# Nanobody swaps against inosine/xanthosine triphosphatase

The target is inosine/xanthosine triphosphatase from Gammaproteobacteria: MHHVVSATTNPAKIQAILQAFDEIFGEGSCHIESVSVESGVPEQPFGSEETRAGARNRVANARIAQPHADFWVAIEAGIDDGSTFSWVVIESADRRGEARSATPAVA

The starting nanobody, numbered sequentially like the target: QVQLQESGGGLVAAGGSLRLSCAASGNIFRINNMGWYRQAPGKERELVASISSDGRTKYADSVKGRFTISRDNAKNTVYLAMASLKPEDTAVYYCAAVLILGYNPDGNIVKAKIYWGQGTQVTVSS

Predicted structure:
């Protein structure tokens, strides 16, 4: 059983995290706990770097709030010149993975 | 609102010992985890040790066997006993406290706020 902490309380993001972990480790292999923590950036980040910083900050704060998990995950949405995108940050004990995904523009 | 006051830092020779203290005051009834973090110049802040209200501990690998975190819940105070100090332990040490602000109505989501002390300098001379 893997203990996964989601640093976001958004239901769609939590479901996406669960689905991804189920695909990697198998259904029923993960327990997800959600912790609402601060991002340290504006509510609507602008640009890729501010959005990534927000995701990194949420993971860091989630690790402080719940240090006894196997993984900490954050998904931060941002806008860059009318295009929406997300940064995903995942950490385990001594490793960090990050990825950016694109979504259709909202403007 | 929670206030954290660190004490016990200073200059010490390599191989020496120090004991840090961090007292919490204010709205303290919902403090869960407390811990010590450190930041050396030009580096990111890193975990040193944390302790939950029920006594579970976590240590950075670099301090295991040398540092001990303990907690007096009656005084809302966390301590860091530091032994066998090395020059690489030189840093500003920050106390942190995690307040649980509430749960979602169905109890599945935890809302938490992290409070920080102002830091205390530890300098280990070689």
């Amino acid at each position: 059983m893997h203990h996964v902490v989601s640093a976001t309380t958004n239901p769609a993001k939590i479901q996406a995290i669960l689905q991804a972990f189920d695909e990697i480790f198998g259904e029923g292999s993960c327990h997800i706990e959600s912790v609402s923590v601060e991002s340290g950036v504006p509510e609507q980040p602008f640009g890729s770097e501010e959005t990534r910083a927000g995701a990194r900050n949420r993971v860091a704060n989630a690790r402080i709030a719940q240090p006894h998990a196997d993984f900490w995950v954050a998904i931060e949405a941002g806008i860059d010149d009318g295009s929406t995108f997300s940064w995903v940050v995942i950490e385990s004990a001594d490793r960090r993975g990050e990825a950016r995904s694109a979504t259709p523009a909202v403007a | 609102q929670v206030q954290l006051q660190e004490s016990g830092g200073g200059l010490v020779a390599a191989g020496g010992s120090l004991r840090l203290s961090c007292a919490a005051s204010g709205n303290i009834f919902r403090i869960n985890n407390m811990g010590w973090y450190r930041q050396a110049p030009g580096k990111e802040r890193e975990l040193v040790a944390s302790i939950s209200s029920d006594g579970r501990t976590k240590y950075a690998d670099s301090v295991k066997g040398r540092f001990t975190i303990s907690r007096d819940n009656a005084k809302n105070t966390v301590y860091l006993a530091m032994a066998s100090l090395k020059p690489e332990d030189t840093a500003v040490y920050y106390c942190a406290a995690v307040l649980i602000l509430g749960y979602n109505p169905d109890g599945n989501i935890v809302k938490a706020k992290i409070y920080w002390g102002q830091g205390t300098q530890v300098t280990v001379s070689s």

All structures and outcomes here are computed predictions, not measurements.

## A112T and K113Q

In the binder's CDR3, Ala112 forms a backbone hydrogen bond with target Ser36, and Lys113 a salt bridge with target Glu38. Are these swaps expected to increase affinity?

No; a large decrease is expected, and no reliable pose emerges. Losing the charge pair may contribute, though either swap could be responsible.

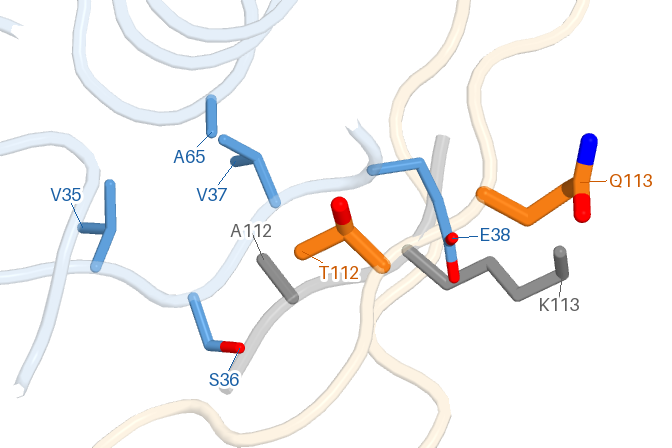
A112T and K113Q near target Ser36 and Glu38, with old side chains gray, new ones orange and target residues blue. Here and below, any dashes link polar atoms that lie close in one sampled model; some don't hold up in repeat predictions, and the text doesn't count them.

## G107T and V110K

In CDR3, Gly107 has no lasting contact, while Val110 rests on target Val35 and pairs its backbone with Ser34 and Ser36. What happens to predicted affinity with these swaps?

It rises, and both carry forward. Lys110 keeps the backbone pairing and adds a salt bridge to target Glu33, the likely benefit, since Thr107 makes no steady contact.

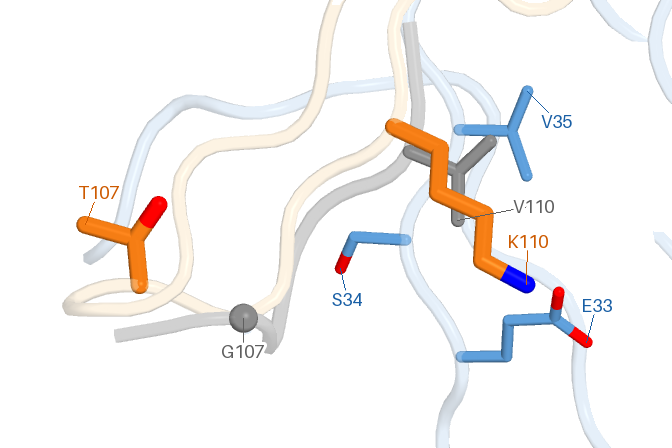
V110K and G107T with target Glu33, Ser34 and Val35.

## N32L and I114A

CDR1's Asn32 has no regular contact; CDR3's Ile114 lies against target helix residues Asn61 and Ile64. Do these swaps tend to improve or spoil predicted binding?

They improve it, and both are kept. Leu32 remains uninvolved. Ala114 still touches Asn61, and its backbone hydrogen-bonds to target Glu38. Binder Asn33 and Tyr37 gain hydrogen bonds to the helix backbone, while binder Lys58 and Lys111 leave target Pro67 and Ser36, respectively. Less bulk may let the helix settle closer.

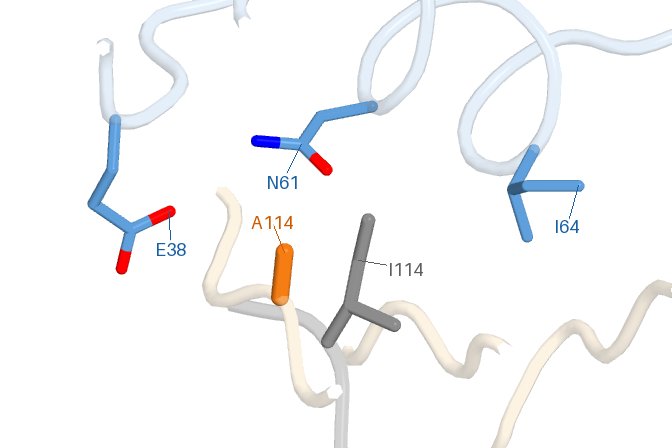
I114A with target Glu38, Asn61 and Ile64.

## G35D and K58S

CDR1's Gly35 grazes target Ile64, and CDR2's Lys58 leans on target His68. What do these swaps do to predicted affinity?

They reduce it sharply against the best design so far, leaving the pose uncertain. Aspartate may put a charge against a hydrophobic surface, and serine may be too short to reach His68.

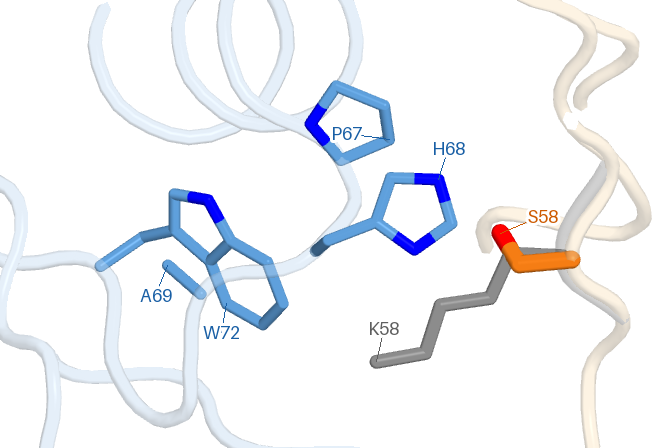
K58S, laid onto the earlier pose, near target Pro67 and His68.

## I109L and K113A

In CDR3, Ile109 touches target Thr9, and Lys113 pairs with target Glu38. Do these swaps reduce predicted affinity?

Yes, they do. Leu109 extends its contacts to target Ser34 and Val35, but Ala113 has no steady partner. The lost salt bridge probably outweighs the added packing.

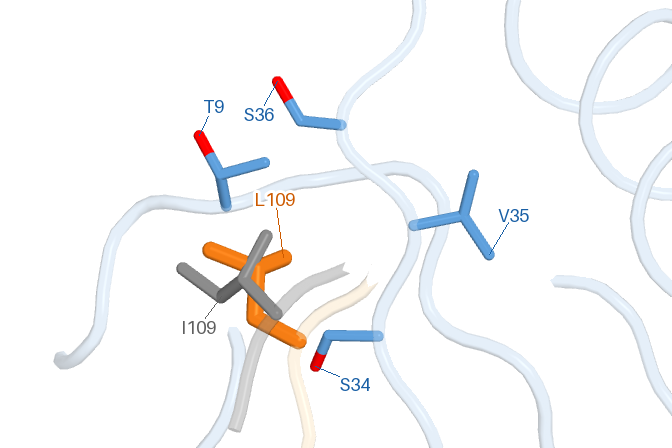
I109L with target Thr9, Ser34 and Val35.

## I31K and I100F

CDR1's Ile31 makes no sustained contact, and CDR3's Ile100 sits against target Ala65. Would this variant be expected to lose grip?

No, its predicted grip tightens, making it the best design so far. Phe100 spans target Val35, Ala65 and Gln66, while Lys31 finds no partner. The broad ring, reaching from helix to strand, is the likelier contributor.

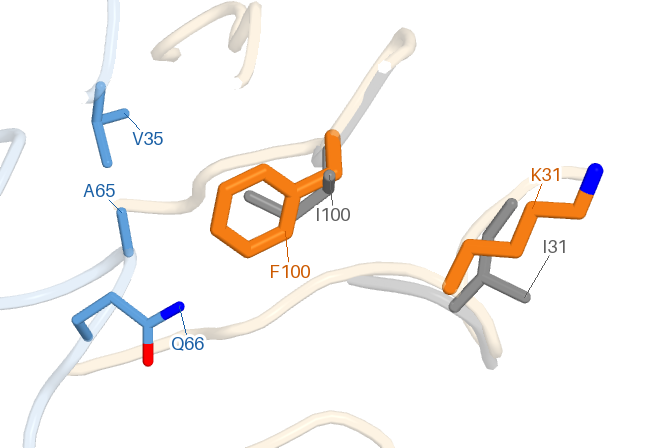
I100F and I31K with target Val35, Ala65 and Gln66.

## G35L and I109V

Binder Gly35 skims target Ile64, and binder Ile109 meets target Thr9. Are these swaps expected to increase affinity?

No; a steep decrease is expected, with no dependable pose. Leucine is uncharged, so the trouble at position 35 may be size, although shortening Ile109 could also matter.

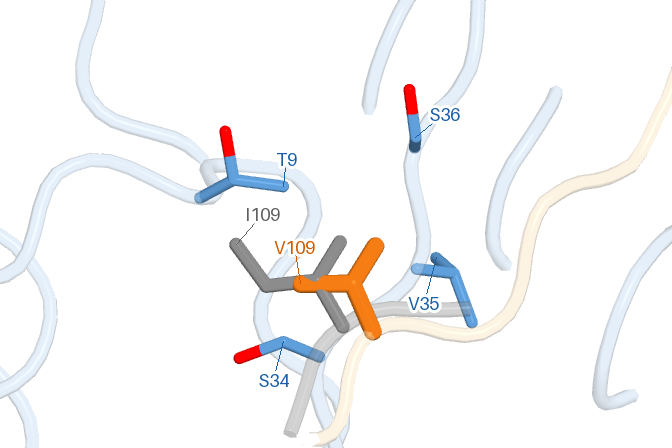
I109V with target Thr9, Ser34, Val35 and Ser36.

## G35L and F100Y

Binder Gly35 lies just beside target Ile64, while binder Phe100 covers target Val35, Ala65 and Gln66. What happens to predicted affinity with these swaps?

It falls greatly, and the pose shifts. Leu35 meets target Pro67, and binder Asn33 loses its hydrogen bonds to the helix. Tyr100 hydrogen-bonds to the Ala65 backbone but leaves Val35 and Gln66. Leucine may be wedging the partners apart, so tyrosine's own effect is unclear.

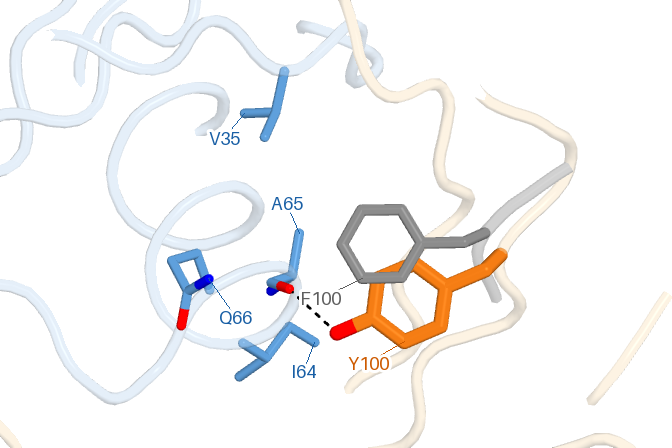
F100Y with target Val35, Ile64, Ala65 and Gln66.

## T57Y and A96F

CDR2's Thr57 brushes target His68, and CDR3's Ala96 brushes target Ile64. Do these swaps tend to improve or spoil predicted binding?

They spoil it badly. Tyr57 holds no contact. Phe96 presses on Ile64, but binder Asn33 loses its hold on Ile64 and Ala65, suggesting that the ring crowds the helix out of place.

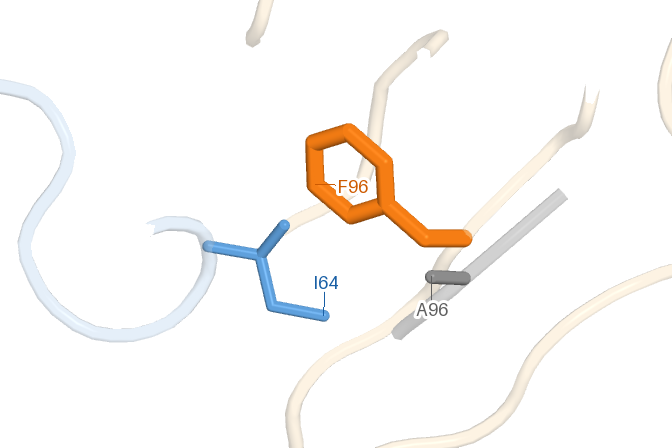
A96F with target Ile64.

## G35M and R56N

Binder Gly35 scarcely meets target Ile64, and CDR2's Arg56 rests on target His68. What do these swaps do to predicted affinity?

They reduce it greatly. Met35 contacts target Ile64 and Pro67, but the pose moves, binder Asn33 disengages, and Asn56 loses His68. Even a flexible side chain seems too large at position 35.

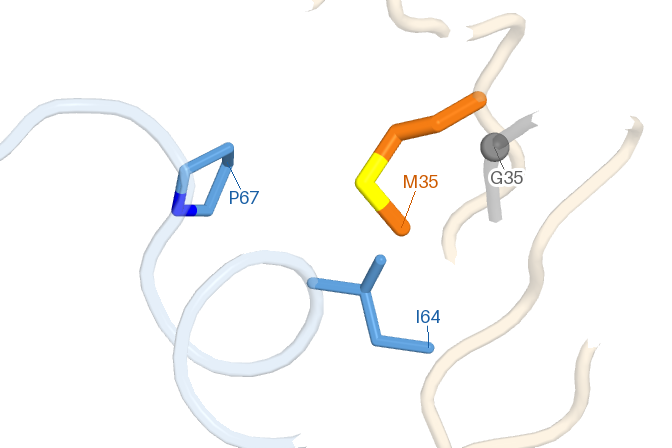
G35M with target Ile64 and Pro67.

## S50V and A112V

CDR2's Ser50 lightly touches target Ile64 and Pro67, and CDR3's Ala112 pairs with the backbone of target Ser36. Do these swaps reduce predicted affinity?

No, they leave it about the same, and neither is kept. Val50 sits more firmly on Ile64 and Pro67, and Val112 keeps its pairing while adding target Val35 and Val37. Binder Phe100, however, loses target Ala65 and Gln66, perhaps cancelling the gains.

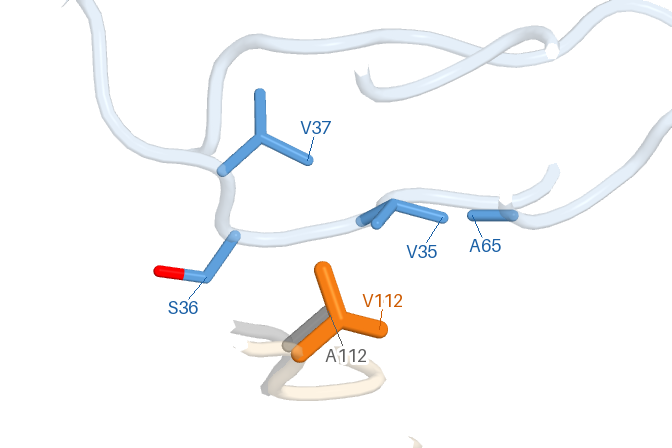
A112V with target Val35, Ser36, Val37 and Ala65.

## S50F and K58T

In CDR2, Ser50 grazes target Ile64 and Pro67, and Lys58 lies along target His68. Would this variant be expected to lose grip?

Yes, its predicted grip loosens considerably. Phe50 contacts Ile64 and Pro67, but binder Asn33 loses Ile64, binder Leu47 loses target Arg63, and Thr58 hardly reaches His68. The site may accommodate valine but not a ring, though the shortened Lys58 could share the blame.

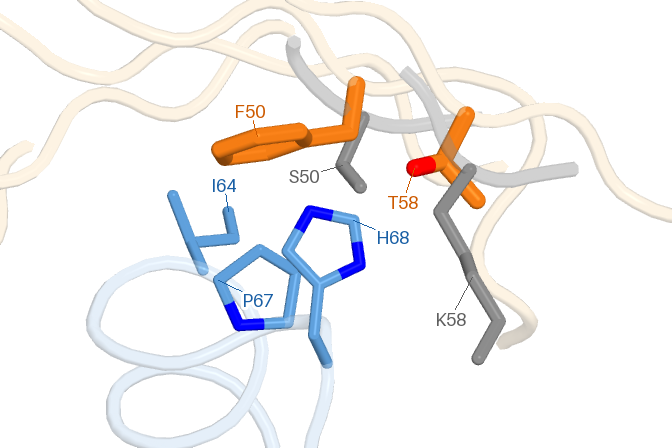
S50F and K58T with target Ile64, Pro67 and His68.

## G35L and A114R

Binder Gly35 is only just in reach of target Ile64, and binder Ala114 touches target Asn61. Are these swaps expected to increase affinity?

No; a large decrease is expected, without a credible pose. Both may crowd the helix, but G35L accompanies large losses with other partners too, so this says little about arginine.

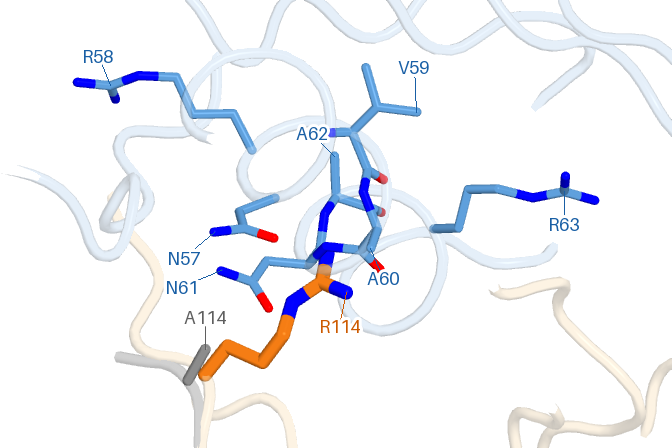
A114R, laid onto the earlier pose, beside the target stretch from Asn57 to Arg63.

## A96P and F100V

In CDR3, Ala96 skims target Ile64, and Phe100 spreads over target Val35, Ala65 and Gln66. What happens to predicted affinity with these swaps?

It falls. Pro96 nestles against Ile64, but Val100 retains only a faint touch on Ala65. Losing the ring's coverage is a plausible cause, and proline may also strain the binder's backbone.

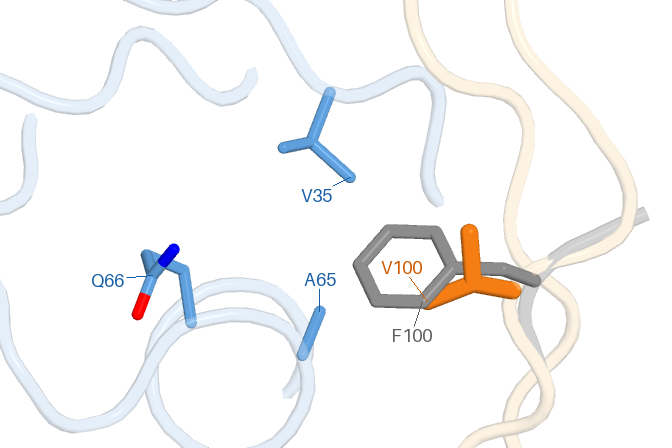
F100V with target Val35, Ala65 and Gln66.

## N33Y and K110Q

CDR1's Asn33 hydrogen-bonds to the backbone of target Ile64 and Ala65. CDR3's Lys110 forms a salt bridge with target Glu33 and backbone bonds with Ser34 and Ser36. Do these swaps tend to improve or spoil predicted binding?

They spoil it severely, and no convincing pose remains. Tyrosine probably cannot reproduce asparagine's close hydrogen bonding, and glutamine lacks the charge that suits Glu33.

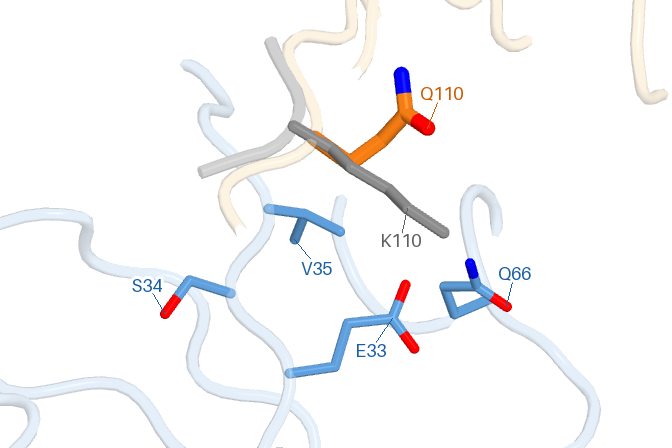
K110Q with target Glu33, Ser34, Val35 and Gln66.

## N33S and A114N

Binder Asn33 holds the backbone of target Ile64 and Ala65, and binder Ala114 rests on target Asn61. What do these swaps do to predicted affinity?

They reduce it. Ser33 keeps only the bond to Ile64. Asn114 touches target Val37 and Asn61 and hydrogen-bonds to Glu38, but binder Lys113 loses its salt bridge there. Either loss could explain the decline.

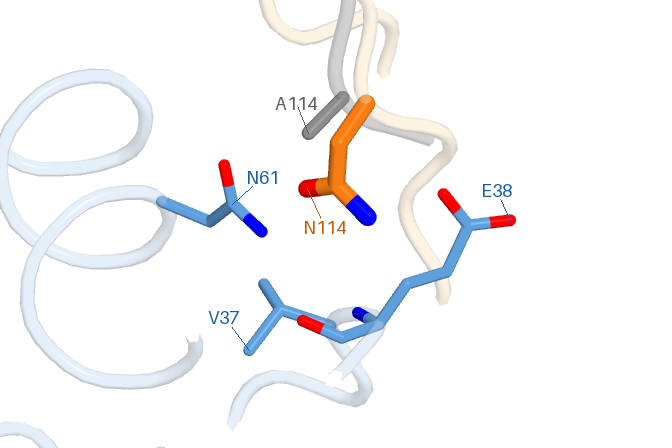
A114N with target Val37, Glu38 and Asn61.

## What this target wants from a binder

The best design overall carries I31K, N32L, I100F, G107T, V110K and I114A, and is predicted to bind far better than the start: QVQLQESGGGLVAAGGSLRLSCAASGNIFRKLNMGWYRQAPGKERELVASISSDGRTKYADSVKGRFTISRDNAKNTVYLAMASLKPEDTAVYYCAAVLFLGYNPDTNIKKAKAYWGQGTQVTVSS

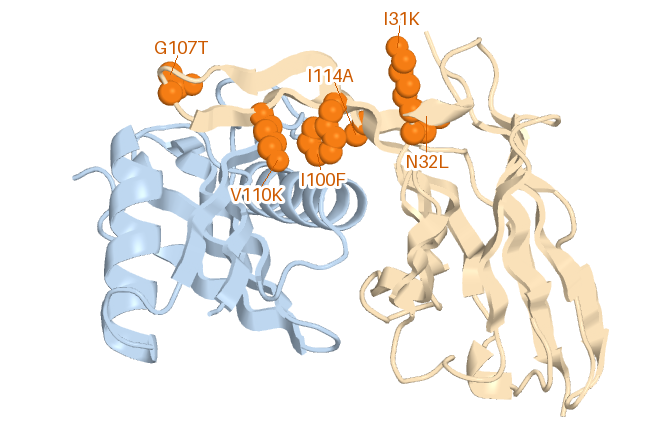
The final complex, with the target pale blue, the binder pale orange and changed side chains as orange spheres.

Because the swaps come in pairs, individual preferences are inferences. Along the target's exposed strand, the predictions favor backbone pairing through binder positions 110 and 112, flanked by positive charges: Lys110 for target Glu33 and Lys113 for target Glu38.

At the target helix, they favor binder Asn33 for backbone hydrogen bonds, a broad hydrophobic ring at 100 and a small residue at 114. Binder Tyr37, Val98 and Trp116 also cover this helix, while the long binder side chains Arg56 and Lys58 reach target His68. In the framework, binder Glu44 forms salt bridges with target Arg56 and Arg96, though no swap tests it.

Above all, the predictions favor leaving room for target Ile64. Avoid replacing binder Gly35, placing rings at 50 or 96, or removing the lysine charges at 110 and 113. Extra packing appears to help little when it costs the hydrogen bonds and salt bridges already in place.